Biochemist: The target is a TetR/AcrR family transcriptional regulator from Actinomycetes: MVTSRQAARERMMRDIVRVGREHLATVLPAELSLRAVARDIGVVPSALYRYVQDREALITLLIVDAYDELADEVDAAIAAASRRPHRERLEAAVLAVRAWAVREPSRFAMLYGTPVPGYTAPGDRTVGPGIRLALALAGVVEDAWRAGELRAVEAPGDPAVRADMERLREAYGFEMPVGNAARVYGLWSAVIGAVLFDTFGHYAADTVTDPEAFLRAHTAGLADTVGL

The starting binder is a nanobody: QLQLVESGGGLVQAGGSLRLSCTASGSTHLMGWFRQGPGKEREFVAVIGVSSGRTYYVDSVKGRFTISRDNAKNTLYLQMNSLKSEDTAVYYCAAAPEYYGYTDLYWGKGTRVTVSS

Predicted structure:
Amino acid sequence: MVTSRQAARERMMRDIVRVGREHLATVLPAELSLRAVARDIGVVPSALYRYVQDREALITLLIVDAYDELADEVDAAIAAASRRPHRERLEAAVLAVRAWAVREPSRFAMLYGTPVPGYTAPGDRTVGPGIRLALALAGVVEDAWRAGELRAVEAPGDPAVRADMERLREAYGFEMPVGNAARVYGLWSAVIGAVLFDTFGHYAADTVTDPEAFLRAHTAGLADTVGL
Amino acid sequence: QLQLVESGGGLVQAGGSLRLSCTASGSTHLMGWFRQGPGKEREFVAVIGVSSGRTYYVDSVKGRFTISRDNAKNTLYLQMNSLKSEDTAVYYCAAAPEYYGYTDLYWGKGTRVTVSS
């Protein structure tokens, strides 16, 4: 049974995240105000400081929540496509990233846009949530390997790059060949880049008239590249 | 090896309600419901993130079905309201276990829901 004090703490933390997320729709992360968040929750600022001691702590909390929400939506999309071919699971994951970014552009910008001035992300809090998307994409490719449905690709030629990818593969328990692991790492970068260009308007409307269809076509090429 | 046990299926009239349950034997990070109607492929219905509580539904059940979870009991629920004959199916609990690099789902044996007109 959760104690009443634990329940109150959990509720307060959820309220802080909810209100902080709402504020990110109108202010940059560096402009977040603990006082404004406290006001919107309905508590005095001193009550809030027991949970979130400064703006950096608030930014970290919101980054972790955003990473986890994005990854949850991607995981759900992959699960929904679990009966489909692996290429379609990858497409579902990529389209889920786009759907989230279109719905949550300020939060997507916070995760993958420009650095937040005066903020250094604490690795012990942010690396785990921050790699969940990459692991979800890698998981689709790994499932294909374990099913005998992945085309092995050449290992990286550069010995240092190969060693880096081998360590990455070992750290997360992937059995796919190191060449495929290296291409999955590039896949993650490509997905984020494509979605950034889409959501931030880098594609001219008269050049890319159907951004979702374009992303599907791009994803098919990425699937070929990773061996799907 | 994660075990999933569903219950709560049965016969119900169109427009009626039914609540399904699923208990998991171990830790999960994602739980959900799928269904397989007569002569059809198994299809996605809903999922919930175990830690986050975030929910996702197929369009055909939005507003009628509610997925929820009791974390203390490790039990997943599906509240089905305004049932239609097309909701007739075997409903399967599905879960992703709590470990990296593995996205395949574990499945329960299913519970049958029949919606009579």

How does it sit on the target?

Structural biologist: The structures and binding effects here, however plausible, are all computed rather than measured. Numbering runs sequentially along each chain, with no antibody scheme. The binder's S52, R54 and Y56 meet an acidic target helix carrying D65, E69, D72 and E73. Further along, binder L30 rests on D75, V47 on A76, and F34 and F44 on A80, while L105 covers A79 and S82, and R42 and W107 meet R83. In the binder's CDR3 loop, Y100 lies against target L135, T103 hydrogen-bonds to D143, and D104 forms a salt bridge with R89.

Biochemist: Give a verdict on the first round's binder substitution, Y100→P: tighter, looser, or the same binding?

Structural biologist: Tighter, by prediction, so it becomes the incumbent, the best design so far and the base for further substitutions. Tyrosine lies against target L135, whereas proline meets target Y172. Proline also restricts the backbone, which may help hold the loop in a suitable shape.

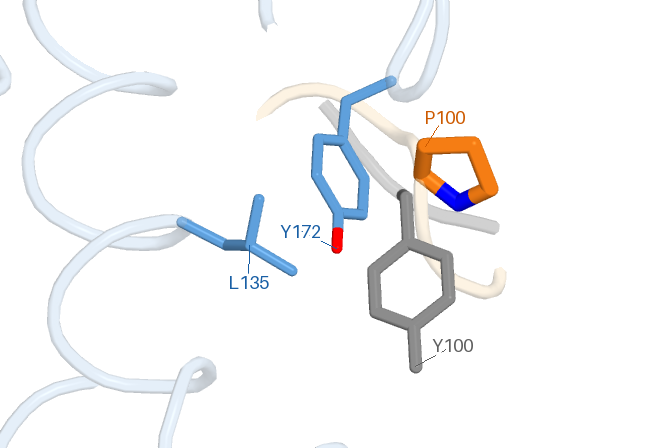
Y100→P, with the old side chain in gray, the new one in orange, and target L135 and Y172 in blue. The close-ups each come from a single predicted structure, whose polar contacts are dashed; some don't hold up in repeat predictions, and the text doesn't count them.

Biochemist: Relative to the incumbent, would R54→Y be expected to raise or lower binding?

Structural biologist: Lower it, the prediction says, so R54 stays. Arginine forms salt bridges with target D65, E69 and D72. Uncharged tyrosine settles against E73 and A76 instead, and the pose shifts, taking binder Y56 off those residues. New contacts from binder L30 and S51 apparently cannot make up for the lost charge pairing.

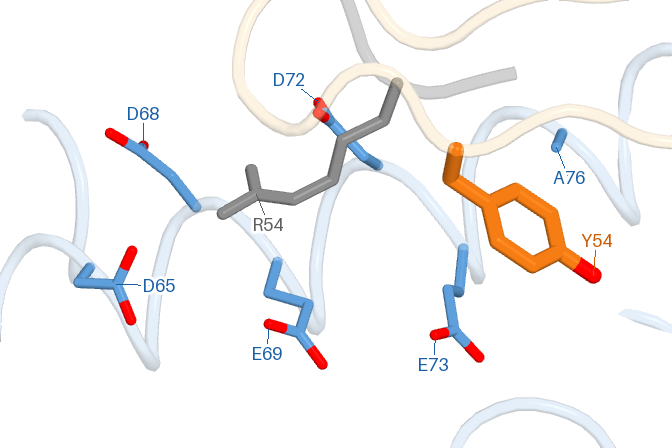
R54→Y with target D65, D68, E69, D72, E73 and A76.

Biochemist: In what direction, if any, would L30→W move binding?

Structural biologist: Sharply downward, as modelled. Leucine rests against target D75, but with tryptophan no reliable placement emerges. The large indole may not fit so close to the helix.

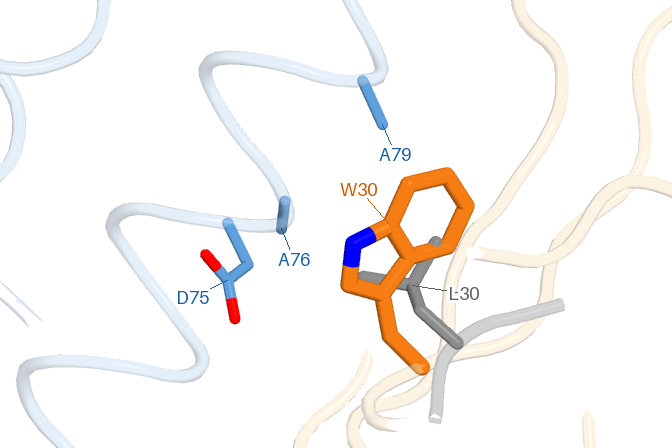
L30→W with target D75, A76 and A79.

Biochemist: Is R54→K likely to strengthen binding?

Structural biologist: No, it is predicted to weaken it greatly. Lysine keeps the salt bridge to target E69, loses those to D65 and D72, and comes near the target's positive R21. Charge alone seems insufficient: arginine's broad guanidinium group can span neighboring carboxylates more readily than lysine's single amine.

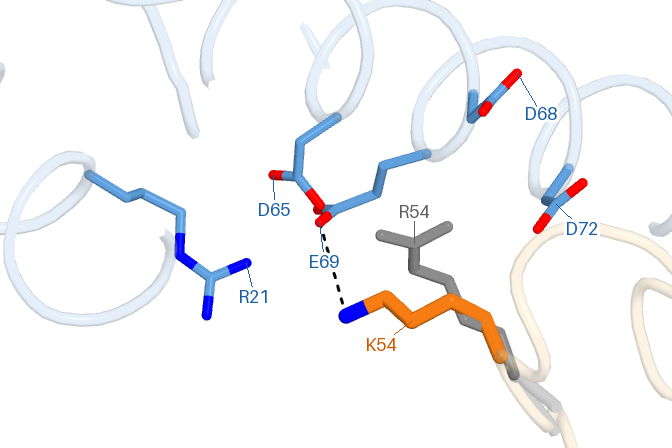
R54→K with target R21, D65, D68, E69 and D72.

Biochemist: Your verdict on T103→S: tighter, looser, or the same?

Structural biologist: Much looser, by prediction. Threonine nestles against target I78 and G139 and hydrogen-bonds to D143, whereas serine only grazes D143 and R146. Elsewhere, binder R54 trades its bridges to D65 and D72 for E73 and nears the target's R103. In this design, losing the methyl group may unsettle the wider interface.

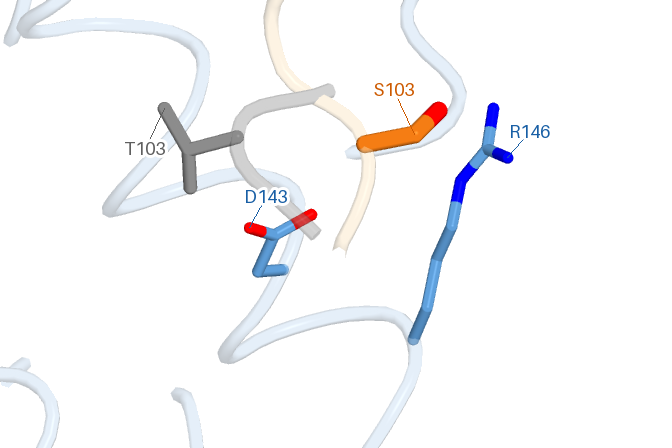
T103→S with target D143 and R146, the old binder overlaid on the new pose.

Biochemist: Would L105→Y raise or lower binding relative to the incumbent?

Structural biologist: It is expected to lower it. Leucine sits against target S82, while tyrosine merely brushes A79. Binder W107 also comes off target R83, T103 comes off I78, and R54 lies less snugly on D72, suggesting that the ring disturbs the surrounding fit.

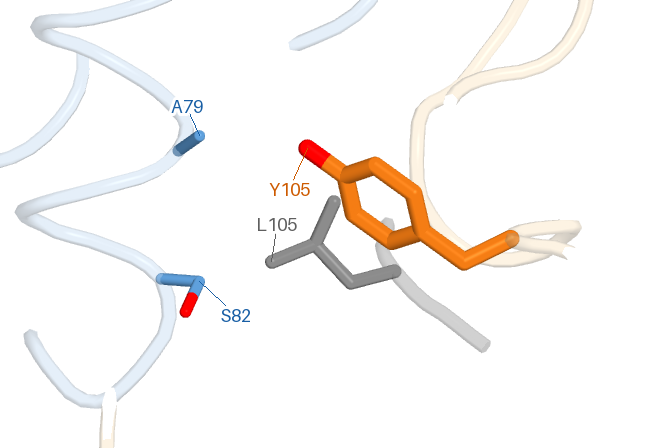
L105→Y with target A79 and S82.

Biochemist: Which way, if any, would Y102→A move binding?

Structural biologist: Downward, in the prediction. Tyrosine lies against target R146 and hydrogen-bonds to it, while alanine makes no lasting contact. The backbone hydrogen bond between binder T103 and target D143 also goes, so part of the cost may fall on that neighbor.

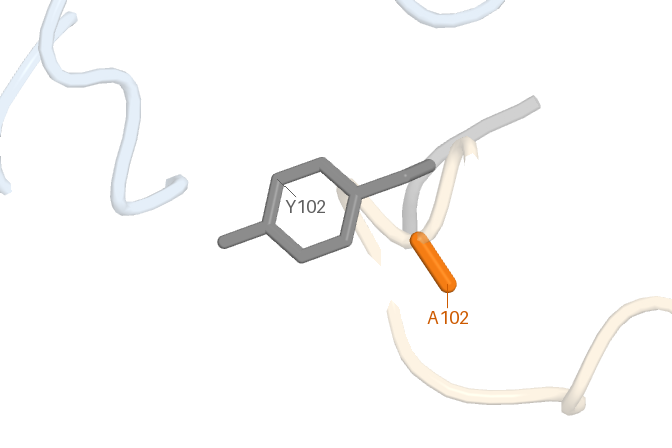
Y102→A, the old binder overlaid on the new pose, with no target residue near enough to draw.

Biochemist: Is L30→R likely to strengthen binding?

Structural biologist: No, predicted binding is far weaker. Leucine's partner, target D75, is acidic, yet arginine yields no dependable pose. As with tryptophan, I suspect the side chain is too large for the site.

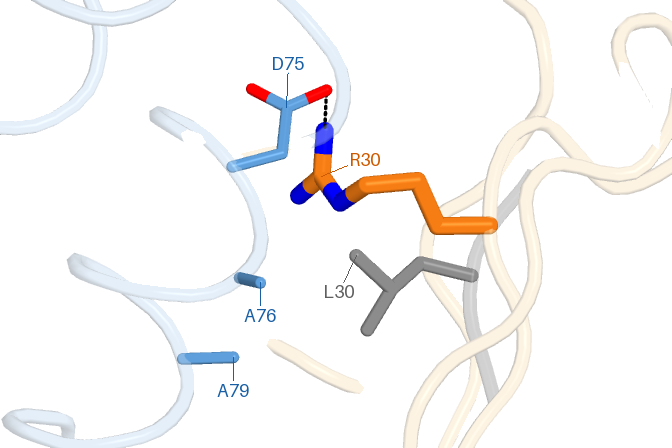
L30→R with target D75, A76 and A79.

Biochemist: Tighter, looser, or the same with T103→K?

Structural biologist: Far looser, as computed. Threonine fits against target I78 and G139 while bonding to D143. Lysine could in principle pair with that aspartate, but the variant has no convincing bound position, perhaps because a long, charged chain cannot fit so near the helices.

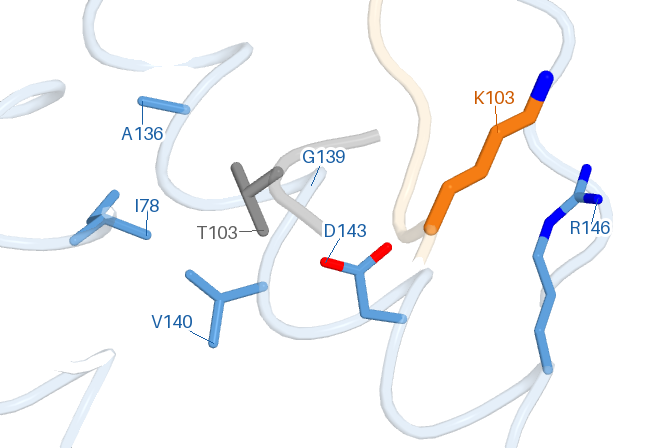
T103→K overlaid on the earlier design's pose, with target I78, G139, D143 and their neighbors.

Biochemist: Against the incumbent, which still carries only Y100→P, would Y99→K raise or lower binding?

Structural biologist: Raise it greatly, by prediction, and it joins Y100→P in the new incumbent. Neither tyrosine nor lysine touches the target consistently, although binder H29 gains a hydrogen bond to target D75. Added positive charge may suit this acidic surface, but the contacts do not explain so large a gain.

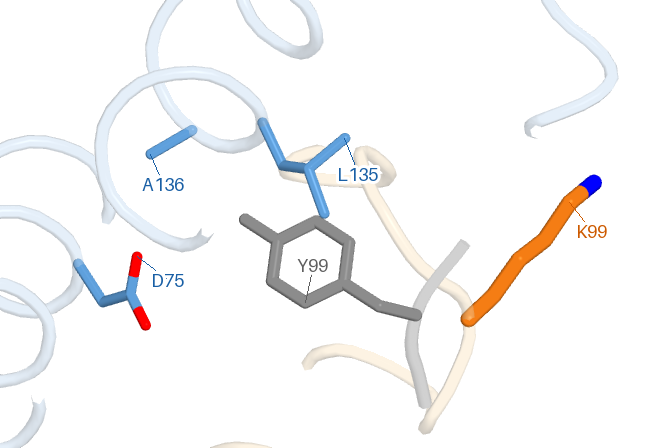
Y99→K with target D75, L135 and A136.

Biochemist: In what direction, if any, would D104→W move binding?

Structural biologist: Steeply downward, as modelled. Aspartate forms a salt bridge with target R89 and, despite their like charges, lies against D143 with a backbone hydrogen bond. Tryptophan leaves the pose uncertain, plausibly because its bulk does not suit this polar spot.

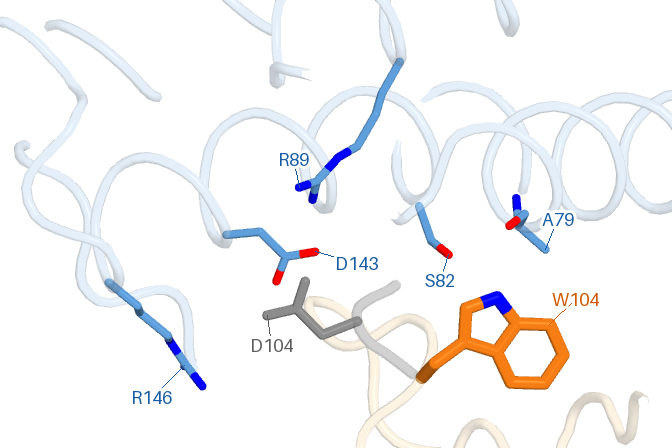
D104→W with target A79, S82, R89, D143 and R146.

Biochemist: Is G49→I likely to strengthen binding?

Structural biologist: Yes, that is the prediction, and the incumbent takes it on. Glycine has no persistent contact, while isoleucine reaches target D72. Binder H29 also settles against D75, and F34 against R83. The added side chain probably fills unused space beside the helix.

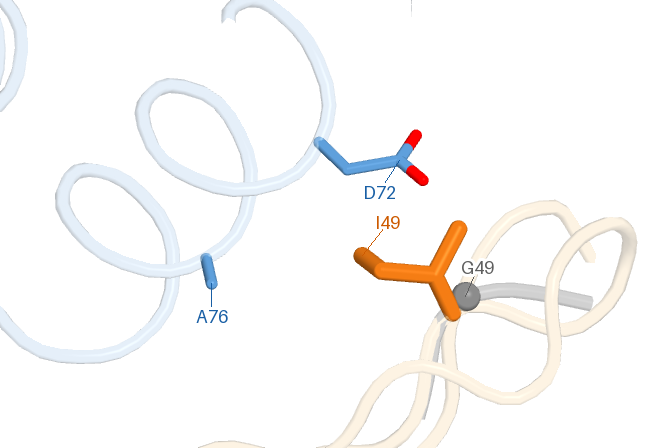
G49→I with target D72 and A76.

Biochemist: Give a verdict on Y102→V: tighter, looser, or the same?

Structural biologist: About the same, by prediction, so Y102 stays. Valine gives up tyrosine's contact with target R146, which suggests that contact is dispensable here. Unlike alanine, it spares binder T103's backbone hydrogen bond. Its branched side chain may support the loop better, though the incumbent has also changed since that round.

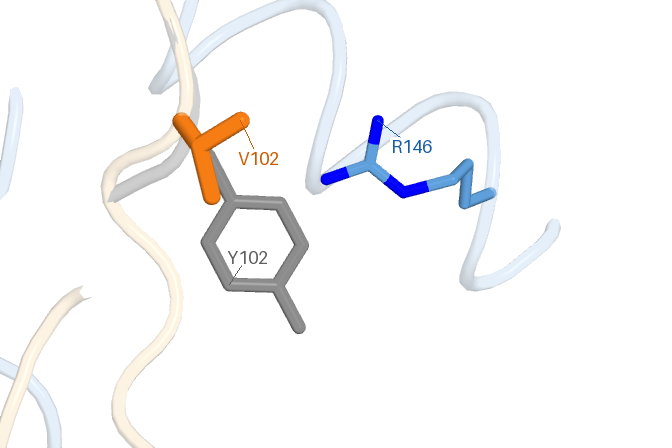
Y102→V with target R146.

Biochemist: Would L30→I be expected to raise or lower binding?

Structural biologist: Neither; predicted binding hardly changes, and L30 stays. Leucine now rests on target D75 and A79, whereas isoleucine only skims them and A76. Set beside tryptophan and arginine, this suggests that modest size matters more than the exact contacts.

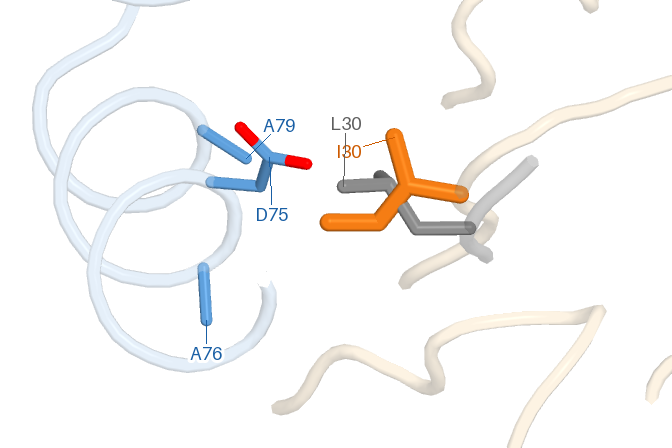
L30→I with target D75, A76 and A79.

Biochemist: Which way, if any, would D104→N move binding?

Structural biologist: It stays roughly put in the prediction, so D104 remains. Asparagine replaces the salt bridge to target R89 with a hydrogen bond and keeps the contact and backbone bond with D143. Relief from repulsion by D143 may offset the lost charge pair.

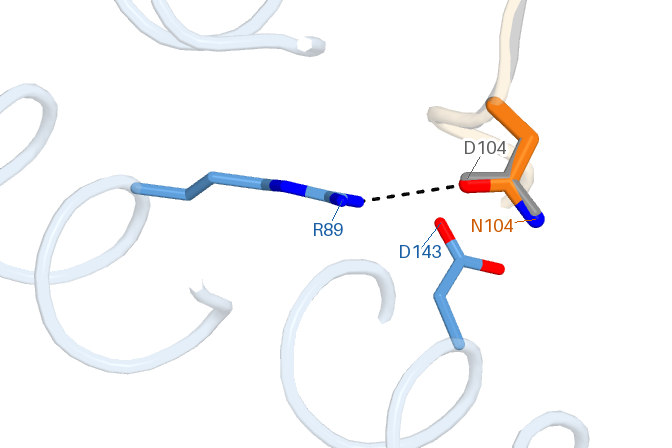
D104→N with target R89 and D143.

Biochemist: On the present incumbent, is T103→S likely to strengthen binding?

Structural biologist: No, it is predicted to be about neutral, and T103 is kept. Serine loses the close fit against target I78 and G139 but this time retains the hydrogen bonds to D143. The same substitution was very costly before Y99→K/G49→I, so those changes may steady the interface enough to make the methyl optional. Neither can be singled out.

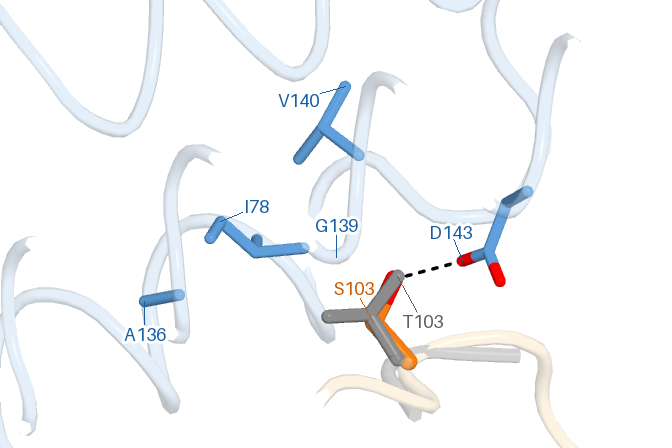
T103→S with target I78, A136, G139, V140 and D143.

Biochemist: And G101→A: tighter, looser, or the same?

Structural biologist: Much the same, as computed, so G101 stays. Glycine lightly brushes target L135, G139 and F174, while alanine sits against F174. There seems to be room for a methyl group but little reward for it.

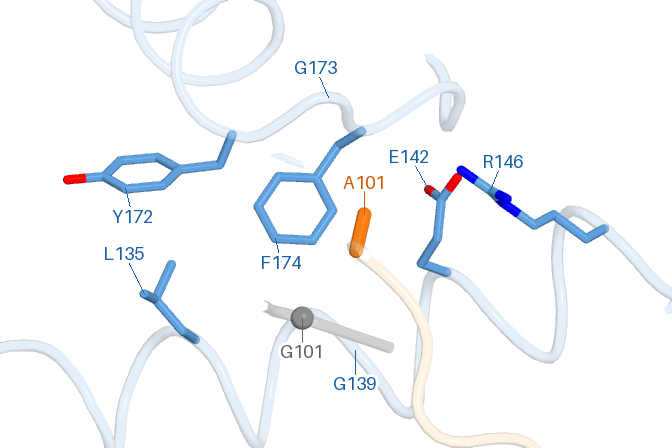
G101→A with target L135, G139, F174 and their neighbors.

Biochemist: Which design is best overall?

Structural biologist: The one carrying G49→I/Y99→K/Y100→P. It is predicted to bind far better than the start, and its interface is modelled with confidence. Its sequence is: QLQLVESGGGLVQAGGSLRLSCTASGSTHLMGWFRQGPGKEREFVAVIIVSSGRTYYVDSVKGRFTISRDNAKNTLYLQMNSLKSEDTAVYYCAAAPEKPGYTDLYWGKGTRVTVSS

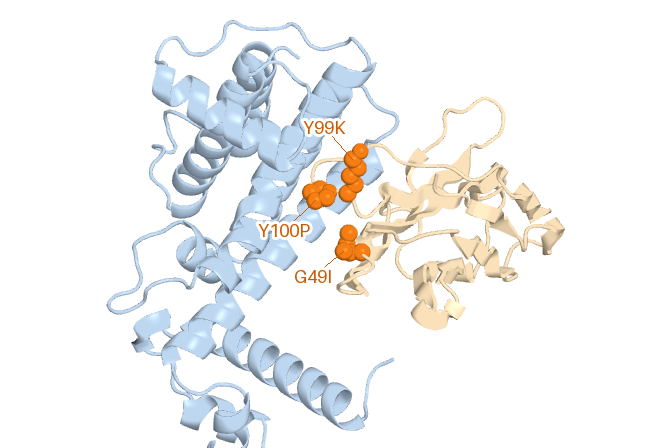
The final complex, with the target pale blue, the binder pale orange, and the side chains of G49→I/Y99→K/Y100→P as orange spheres.

Biochemist: What does this target want from a binder?

Structural biologist: The predictions favor arginine at binder position 54, spanning target D65, E69 and D72; neither lysine nor tyrosine replaces it. They favor a small hydroxyl side chain at 103 to bond with target D143, threonine being safer than serine, and a compact polar one at 104, aspartate or asparagine, facing R89. Position 30 suits leucine or isoleucine, and 105 prefers leucine to tyrosine. Binder F34, F44, Y56 and W107 supply aromatic contacts, though no substitution tests them.

The predicted gains come from isoleucine at 49, against target D72, and from lysine at 99 and proline at 100. Neither of those loop residues has a steady contact in the final complex, so they may act through charge or loop shape. The things to avoid are alanine at 102 and, above all, long or bulky side chains at 30, 103 and 104, even where their charge appears to complement the target.